# Nanobody mutations at a leucine-bearing loop of a bacterial metallopeptidase

A leucine on a surface loop sits at the heart of this site on a bacterial metallopeptidase family protein, and the starting nanobody surrounds it with framework and CDR side chains. Every structure and binding effect described here is computed, not measured.

Target: MAATDFDQLVKRALKRIPAEFREIMQRENIAVVVLDWPDPQLVEEVLGDKTDLLYGLFTGIPLPDRQTQDMELPNIIHLFRGPLEQDFPAPGELEREVAITLFHEIGHFMGMDEETLEKRGYG

Starting nanobody: EVQLVESGGGLVQPGRSLTLSCAASGFTVNLGVMGWYRQAPGKQRELVAAIFDETTMYADSVKGRFTISRDNAKNSIYLQMNSLRPEDTALYYCAAREVGGTTQYWGQGTQVTVSS

The two are predicted to dock like this:
């Protein structure tokens, strides 16, 4: 899928997110950035195996841990297009998985750990 | 451990230009966002400019005068400061965060003094 088509798919996936969460993203100025592939070292650190597929990742300081917003660089949710397209080549499936990935990373911003995210079906 | 080293500060006259540099080392994951902050005497540290991917952000007070740029080959960011004013006098700090990281790293700062 061309990069501009994927950006439009991400915009549609964002509309699948409950309005409350979209409002939080807007209020907290959280940017969504698309990268093609994650660094293998990053995959190993996050997933324990650099050959696994990482779809998304939150960069920043989670809301419960923040001490001052005036001194923090922007918070970013990274989406990794390569892994997502590899595992979900059909456009409808891709859009749903991008939405699931975005929910997961918003959960990280809200301070949820991986166990809580998995129990709630975000993982 | 990530280290950030600023350089290029100095004493300049109003209306002149100065370029700051920040070189990054010690990262294990690419730095996903980098930026410049400044702190004037008696004031709070404030964001001046940030760069992530192809996106740049600027404080209103510097828009049109300052430009942030990034050289991935040198793992560096730059701040081109044009039309300098006395109110730009401050200690300028580089800041960065790795992709996926929660830690914000800071440099030691470089002093910019704009004075006749």
């Amino acid at each position: 899928m061309a990069a501009t088509d994927f950006d439009q798919l991400v915009k549609r996936a964002l509309k699948r997110i409950p309005a409350e969460f979209r409002e939080i993203m807007q209020r907290e100025n959280i940017a969504v950035v698309v990268l093609d592939w994650p660094d293998p070292q990053l995959v190993e650190e996050v997933l324990g195996d650099k050959t696994d597929l990482l779809y998304g990742l939150f960069t920043g300081i989670p809301l419960p841990d923040r001490q001052t917003q005036d001194m923090e660089l922007p918070n970013i949710i990274h989406l990794f297009r390569g892994p997502l397209e590899q595992d979900f080549p059909a456009p409808g499936e891709l859009e749903r998985e991008v939405a699931i990935t975005l929910f997961h990373e918003i959960g990280h911003f809200m301070g949820m750990d991986e166990e809580t995210l998995e129990k709630r079906g975000y993982g | 451990e990530v280290q950030l080293v600023e350089s290029g500060g100095g004493l300049v006259q109003p209306g002149r230009s100065l370029t700051l540099s920040c070189a990054a080392s010690g990262f294990t994951v690419n730095l996903g966002v980098m930026g410049w902050y400044r702190q004037a005497p008696g004031k709070q540290r404030e964001l001046v400019a940030a760069i992530f991917d192809e996106t740049t952000m600027y404080a209103d007070s510097v828009k049109g005068r300052f430009t942030i740029s990034r050289d991935n080959a040198k793992n560096s960011i730059y701040l081109q400061m044009n039309s300098l004013r006395p109110e730009d006098t401050a200690l300028y700090y580089c800041a960065a965060r790795e992709v996926g990281g929660t830690t914000q790293y800071w440099g030691q700062g470089t002093q910019v003094t704009v004075s006749s």

Numbering runs sequentially along each chain, not by an antibody scheme. The leucine is target Leu73, met by binder Val33, Tyr37, Ala95, Arg97 and Gln104. Each candidate is made from, and compared with, the parent sequence, meaning the best design so far.

## Phe52Ile

Binder Phe52, in CDR2, rests on target Ile76. With isoleucine there, predicted binding is essentially unchanged, and the parent sequence stays. Ile52 touches target Val33, Pro74 and Ile76, suggesting that this hydrophobic patch does not require an aromatic ring.

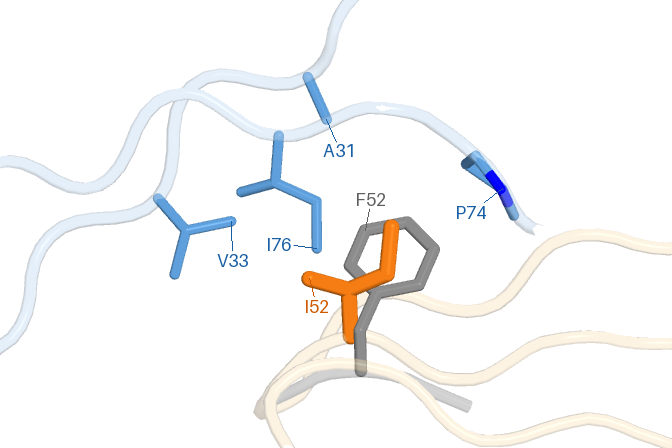
Phe52Ile beside target Val33, Pro74 and Ile76, with the old side chain gray, the new one orange and target residues blue. Each close-up shows one of several predicted models, with close polar atoms joined by dashes; some don't hold up in repeat predictions, and the text doesn't count them.

## Arg97Gln

In CDR3, binder Arg97 lies against target Gly60, Ile61 and Leu73 and hydrogen-bonds to the Leu73 backbone. The glutamine candidate is predicted to bind much more weakly. It has no reliable placement on the target. Glutamine can donate hydrogen bonds, but may lack the reach needed here.

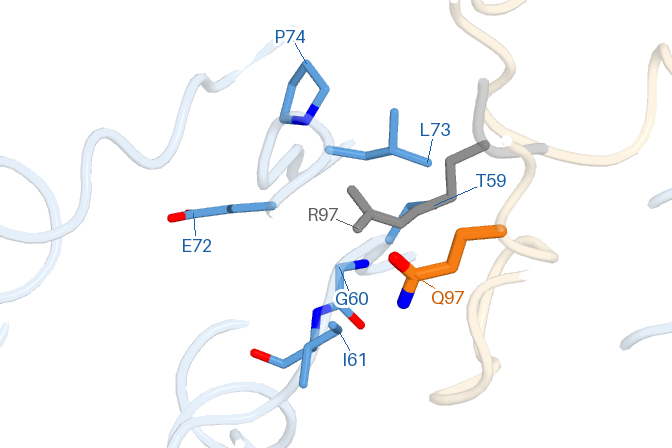
Arg97Gln with target Gly60, Ile61 and Leu73.

## Arg97Gly

Glycine removes the same binder side chain, which spans target Ile61 and Leu73. The mutation is computed to be strongly unfavorable. No dependable complex emerges, plausibly because both the packing and the side-chain hydrogen bond are gone.

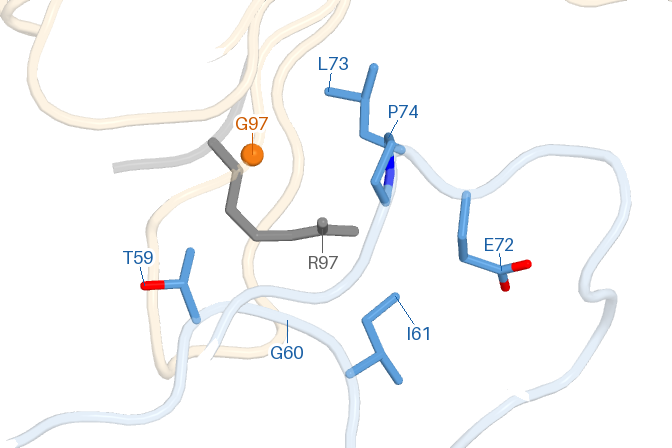
Arg97Gly laid onto the parent pose, near target Gly60, Ile61 and Leu73.

## Thr28Asn

Binder Thr28, in CDR1, only grazes target Gln41. With asparagine, the nanobody is predicted to bind more weakly. Its placement is uncertain, and so faint an original contact does not explain the loss.

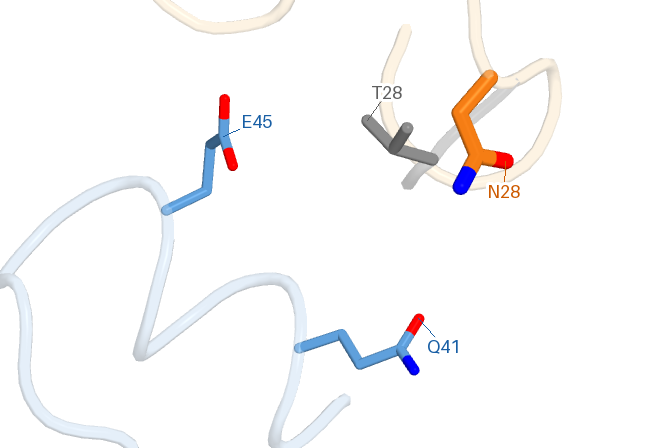
Thr28Asn near target Gln41 and Glu45.

## Gly35Tyr

Tyrosine replaces binder Gly35, a CDR1 residue just within reach of target Leu73. This candidate is predicted to bind far more weakly. The complex is poorly defined; a likely cause is that the ring occupies space the leucine needs.

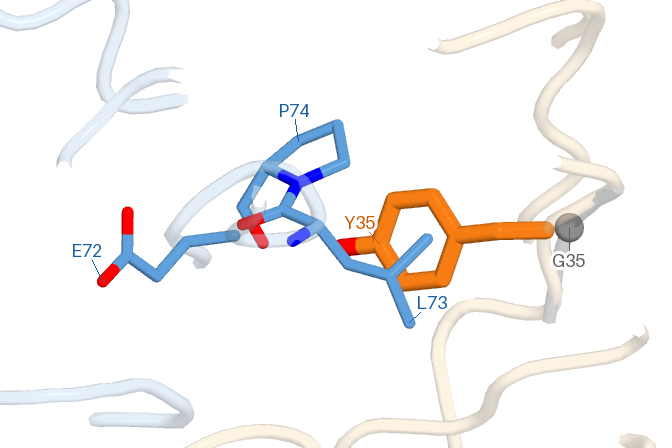
Gly35Tyr laid onto the parent pose, with target Glu72, Leu73 and Pro74.

## Thr28Trp + Phe52Trp

Binder Thr28 brushes target Gln41, and binder Phe52 meets target Ile76. Tryptophan at both positions is computed to be about neutral and is not carried forward. Trp28 finds no lasting partner, while Trp52 covers target Ala31, Pro74 and Ile76. Binder Val33 gains target Pro74, but binder Arg45 leaves target Met71, and binder Gln104 loses its Met71 backbone bond and its packing against Glu72. The gains and losses may cancel.

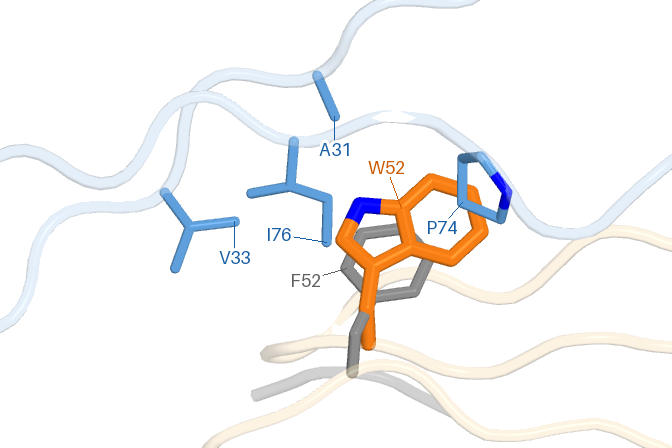
Phe52Trp with target Ala31, Val33, Pro74 and Ile76.

## Val29Met

Binder Val29, in CDR1, has no consistent contact with the target. Methionine leaves predicted binding about where it is, so valine stays. Met29 does reach the target helix at Gln41, Leu42 and Glu45, but ordering a flexible side chain may cost as much as that packing returns.

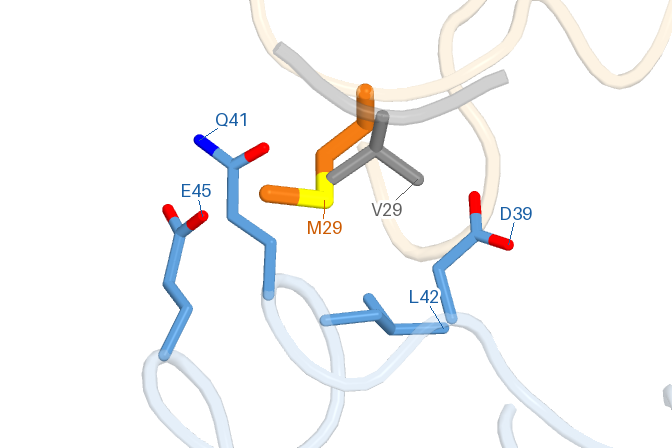
Val29Met beside target Gln41, Leu42 and Glu45.

## Asn30Ile

Binder Asn30, also in CDR1, lightly touches target Asp39. The isoleucine candidate is predicted to bind more tightly and becomes the parent sequence. Ile30 sits against target Asp39 and Gln41, and binder Asp53 now hydrogen-bonds to the Asp39 backbone, although this brings like charges close. The branched side chain may seat CDR1 and CDR2 together at the start of the helix.

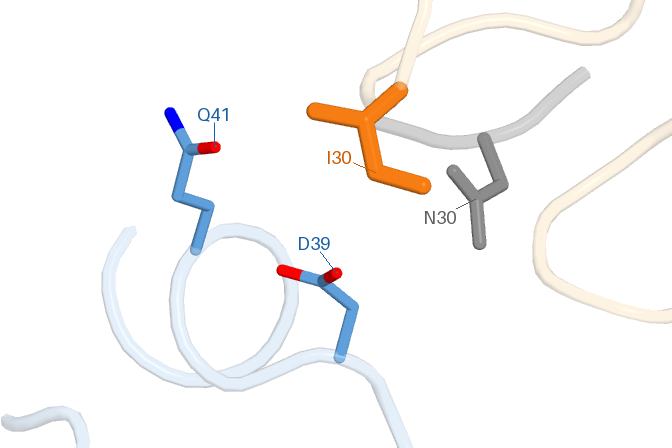
Asn30Ile with target Asp39 and Gln41.

## Thr102Leu

In CDR3, binder Thr102 skims target Ile61, Pro62 and Asp65. Leucine is computed to make no clear difference and is not kept. It leans on Asp65, a charged residue that probably offers little hydrophobic burial.

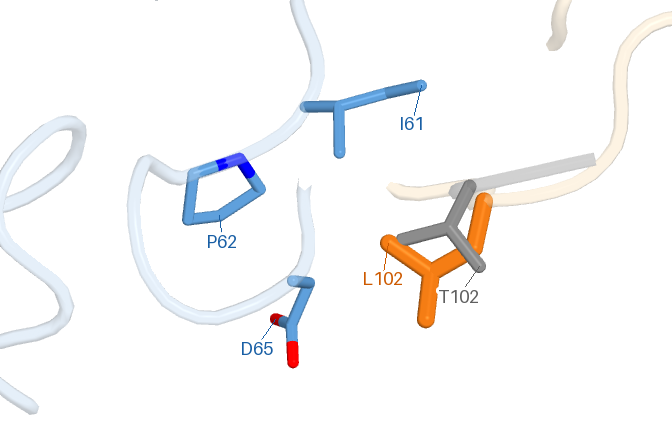
Thr102Leu near target Ile61, Pro62 and Asp65.

## Gly35Arg + Asp53Ala

Binder Gly35 borders target Leu73, while binder Asp53 touches target Leu35 and bonds to the Asp39 backbone. The pair of mutations is computed to be highly unfavorable, with no trustworthy pose. Arginine may crowd the leucine, and alanine removes a polar side chain along with the charge repulsion. Their effects cannot be separated.

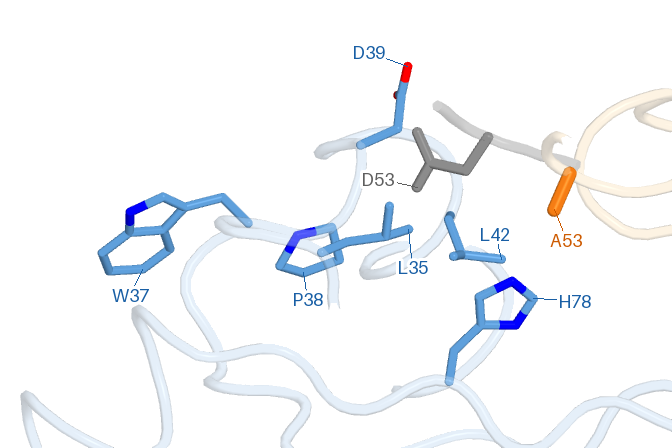
Asp53Ala with target Leu35, Asp39 and their neighbors.

## Arg97Tyr

In the current parent sequence, binder Arg97 contacts target Gly60, Ile61 and Leu73 and bonds to the backbones of Leu73 and Pro74. With tyrosine, the design is predicted to bind much more weakly. The ring keeps the packing partners but bonds to the Gly60 backbone instead. Binder Val33 gains target Thr59, while binder Tyr37 loses its bonds to target Met71 and Leu73 and its Leu73 packing. Bulk alone apparently cannot replace arginine's hold on the loop.

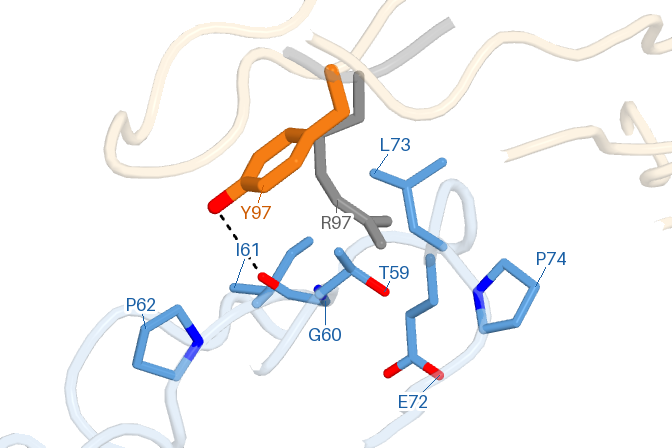
Arg97Tyr with target Gly60, Ile61, Leu73 and Pro74.

## Ile30Tyr

Tyrosine replaces binder Ile30, which rests on target Asp39 and Gln41. The change is computed to be strongly unfavorable. Tyr30 hardly reaches Asp39, and binder Asp53 loses its backbone bond there, suggesting that the ring fits poorly where the compact isoleucine sits.

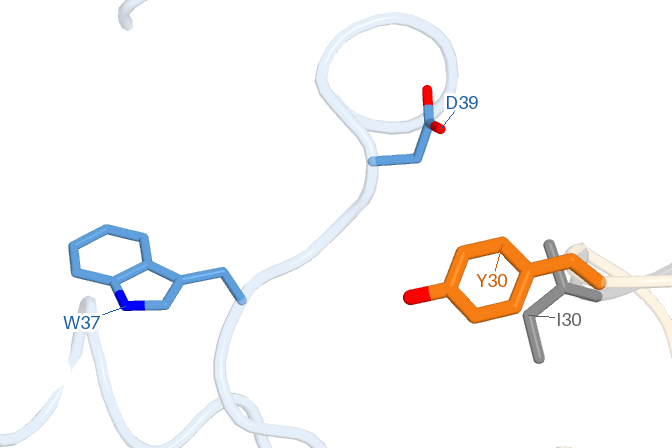
Ile30Tyr near target Trp37 and Asp39, with the parent binder laid onto the new pose.

## Thr28Pro + Val99Ile

Binder Thr28 grazes target Gln41, and binder Val99, in CDR3, has only marginal contact with target Leu42, Val46 and Thr59. This candidate is predicted to bind more tightly, and both mutations enter the parent sequence. Pro28 still only brushes Gln41, whereas Ile99 packs against target Glu45. Proline may stiffen CDR1 and isoleucine may fill more space, but neither is tested alone.

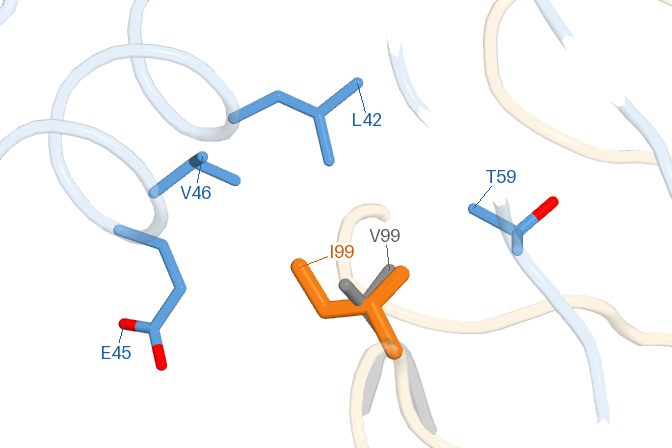
Val99Ile with target Leu42, Glu45, Val46 and Thr59.

## Ile30Leu + Leu31Ile

These binder neighbors exchange isomers: Ile30 touches target Asp39 and Gln41, and Leu31 touches target Gln41, Leu42 and Glu45. The result is predicted to bind far more weakly. Leu30 keeps its partners, but Ile31 retains only Glu45. Binder Asp53 also loses its bond to target Asp39, and binder Ala95 parts from target Leu73. Since size and hydrophobicity are conserved, branching probably matters at one or both positions.

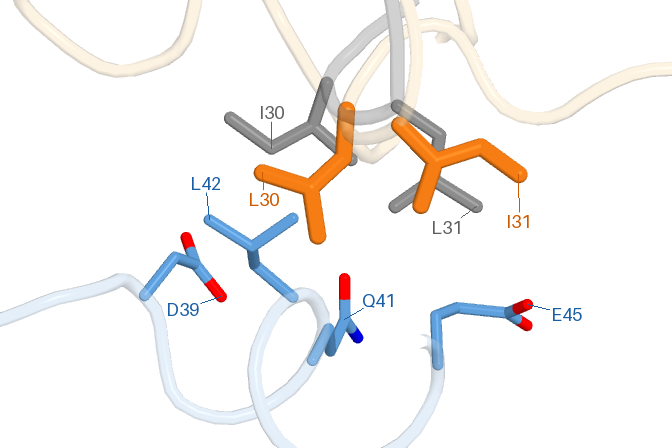
Ile30Leu + Leu31Ile with target Asp39, Gln41, Leu42 and Glu45.

## Ile30Gln + Ala95Phe

Binder Ile30 lies on target Asp39 and Gln41, and binder Ala95, in CDR3, on target Leu73. Mutating them together is computed to be very unfavorable. No convincing pose forms. Phenylalanine could block the leucine's pocket, glutamine could loosen CDR1, or both could contribute.

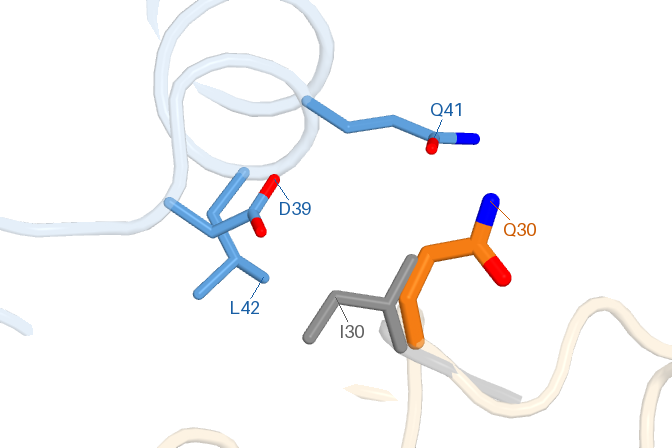
Ile30Gln laid onto the parent pose, near target Asp39, Gln41 and Leu42.

## Ala95Trp + Ile99Asn

Here tryptophan replaces binder Ala95 beside target Leu73, and asparagine replaces binder Ile99 beside target Glu45. The candidate is predicted to bind much more weakly and cannot be placed with confidence. Crowding at position 95 would fit both aromatic substitutions, although lost packing at position 99 may share the blame.

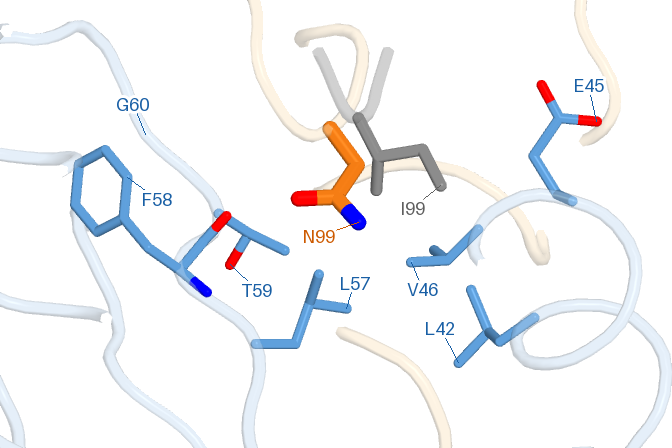
Ile99Asn laid onto the parent pose, with target Leu42, Glu45, Val46 and Thr59.

## Gly32Ala

Binder Gly32, in CDR1, makes no sustained contact with the target. Alanine is computed to be favorable and joins the parent sequence. It makes no sustained contact either, and binder Leu31 loses target Gln41, so the contacts do not explain the gain. One possibility is that alanine restricts the loop's flexibility.

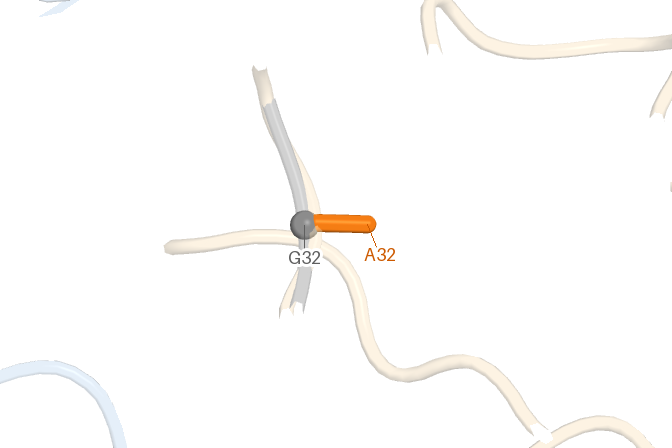
Gly32Ala, with no target residue close enough to be drawn.

## Leu31Tyr + Asp53Lys

Binder Leu31 now rests on target Leu42 and Glu45. Binder Asp53 touches target Leu35 and bonds to the backbone of the similarly charged Asp39. With tyrosine and lysine, the nanobody is predicted to bind far more weakly.

The pose shifts: Tyr31 moves to target Leu35, and Lys53 meets target Val33 and the Val34 backbone. Binder Ile30 loses both partners, binder Tyr37 trades its bond to the target Met71 backbone for one to Glu72, and binder Val33 gains target Pro74 and Ile76. Any benefit from reversing the charge seems outweighed by leaving the helix, though either mutation could drive the shift.

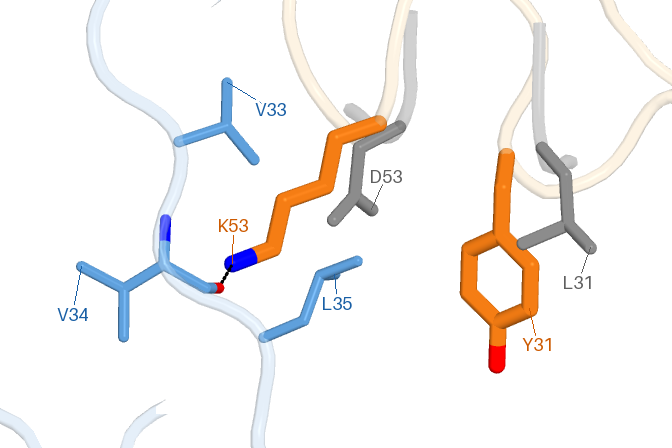
Leu31Tyr + Asp53Lys near target Val33, Val34 and Leu35, with the parent binder laid onto the new pose.

## Thr28Pro + Asn30Ile + Gly32Ala + Val99Ile

The best design of the series carries these four mutations. It is predicted to bind far more tightly than the starting nanobody, and its interface is modelled with confidence.

Final nanobody: EVQLVESGGGLVQPGRSLTLSCAASGFPVILAVMGWYRQAPGKQRELVAAIFDETTMYADSVKGRFTISRDNAKNSIYLQMNSLRPEDTALYYCAAREIGGTTQYWGQGTQVTVSS

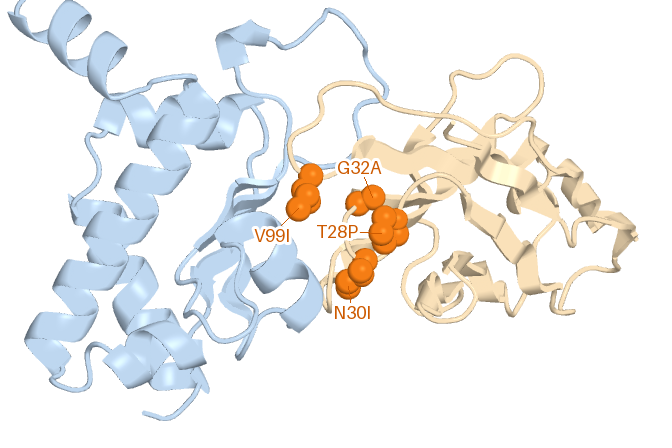
The whole final complex, with the target pale blue, the binder pale orange and side chains that differ from the start as orange spheres.

## What this target wants from a binder

The predictions favor a binder that encloses target Leu73 and hydrogen-bonds to the backbone of its loop. Binder Tyr37, Arg97 and Gln104 supply those bonds, and none of the tested replacements stands in for Arg97. Binder Arg45 and Trp106 meet target Met71, while binder Leu47, Ala50 and Met57 cover target Pro74. Small residues are favored at binder positions 35 and 95, although the evidence for 95 comes only from paired mutations.

Along target Asp39 to Glu45, the predictions favor aliphatic side chains of a particular shape, binder Ile30 and Leu31, with Asp53 nearby. They also favor Ala32, and Pro28 together with Ile99, which rests on target Thr59 in the final model. Binder position 52 accepts other hydrophobic residues in the starting design, but Phe52 ends up against target Leu42, Leu57, Thr59 and His78, where that tolerance is untested.

The computed results argue against bulk beside target Leu73, against replacing binder Arg97, and against tyrosine at binder position 30. Extra peripheral contact, as from binder Met29 or Leu102, brings no predicted gain by itself.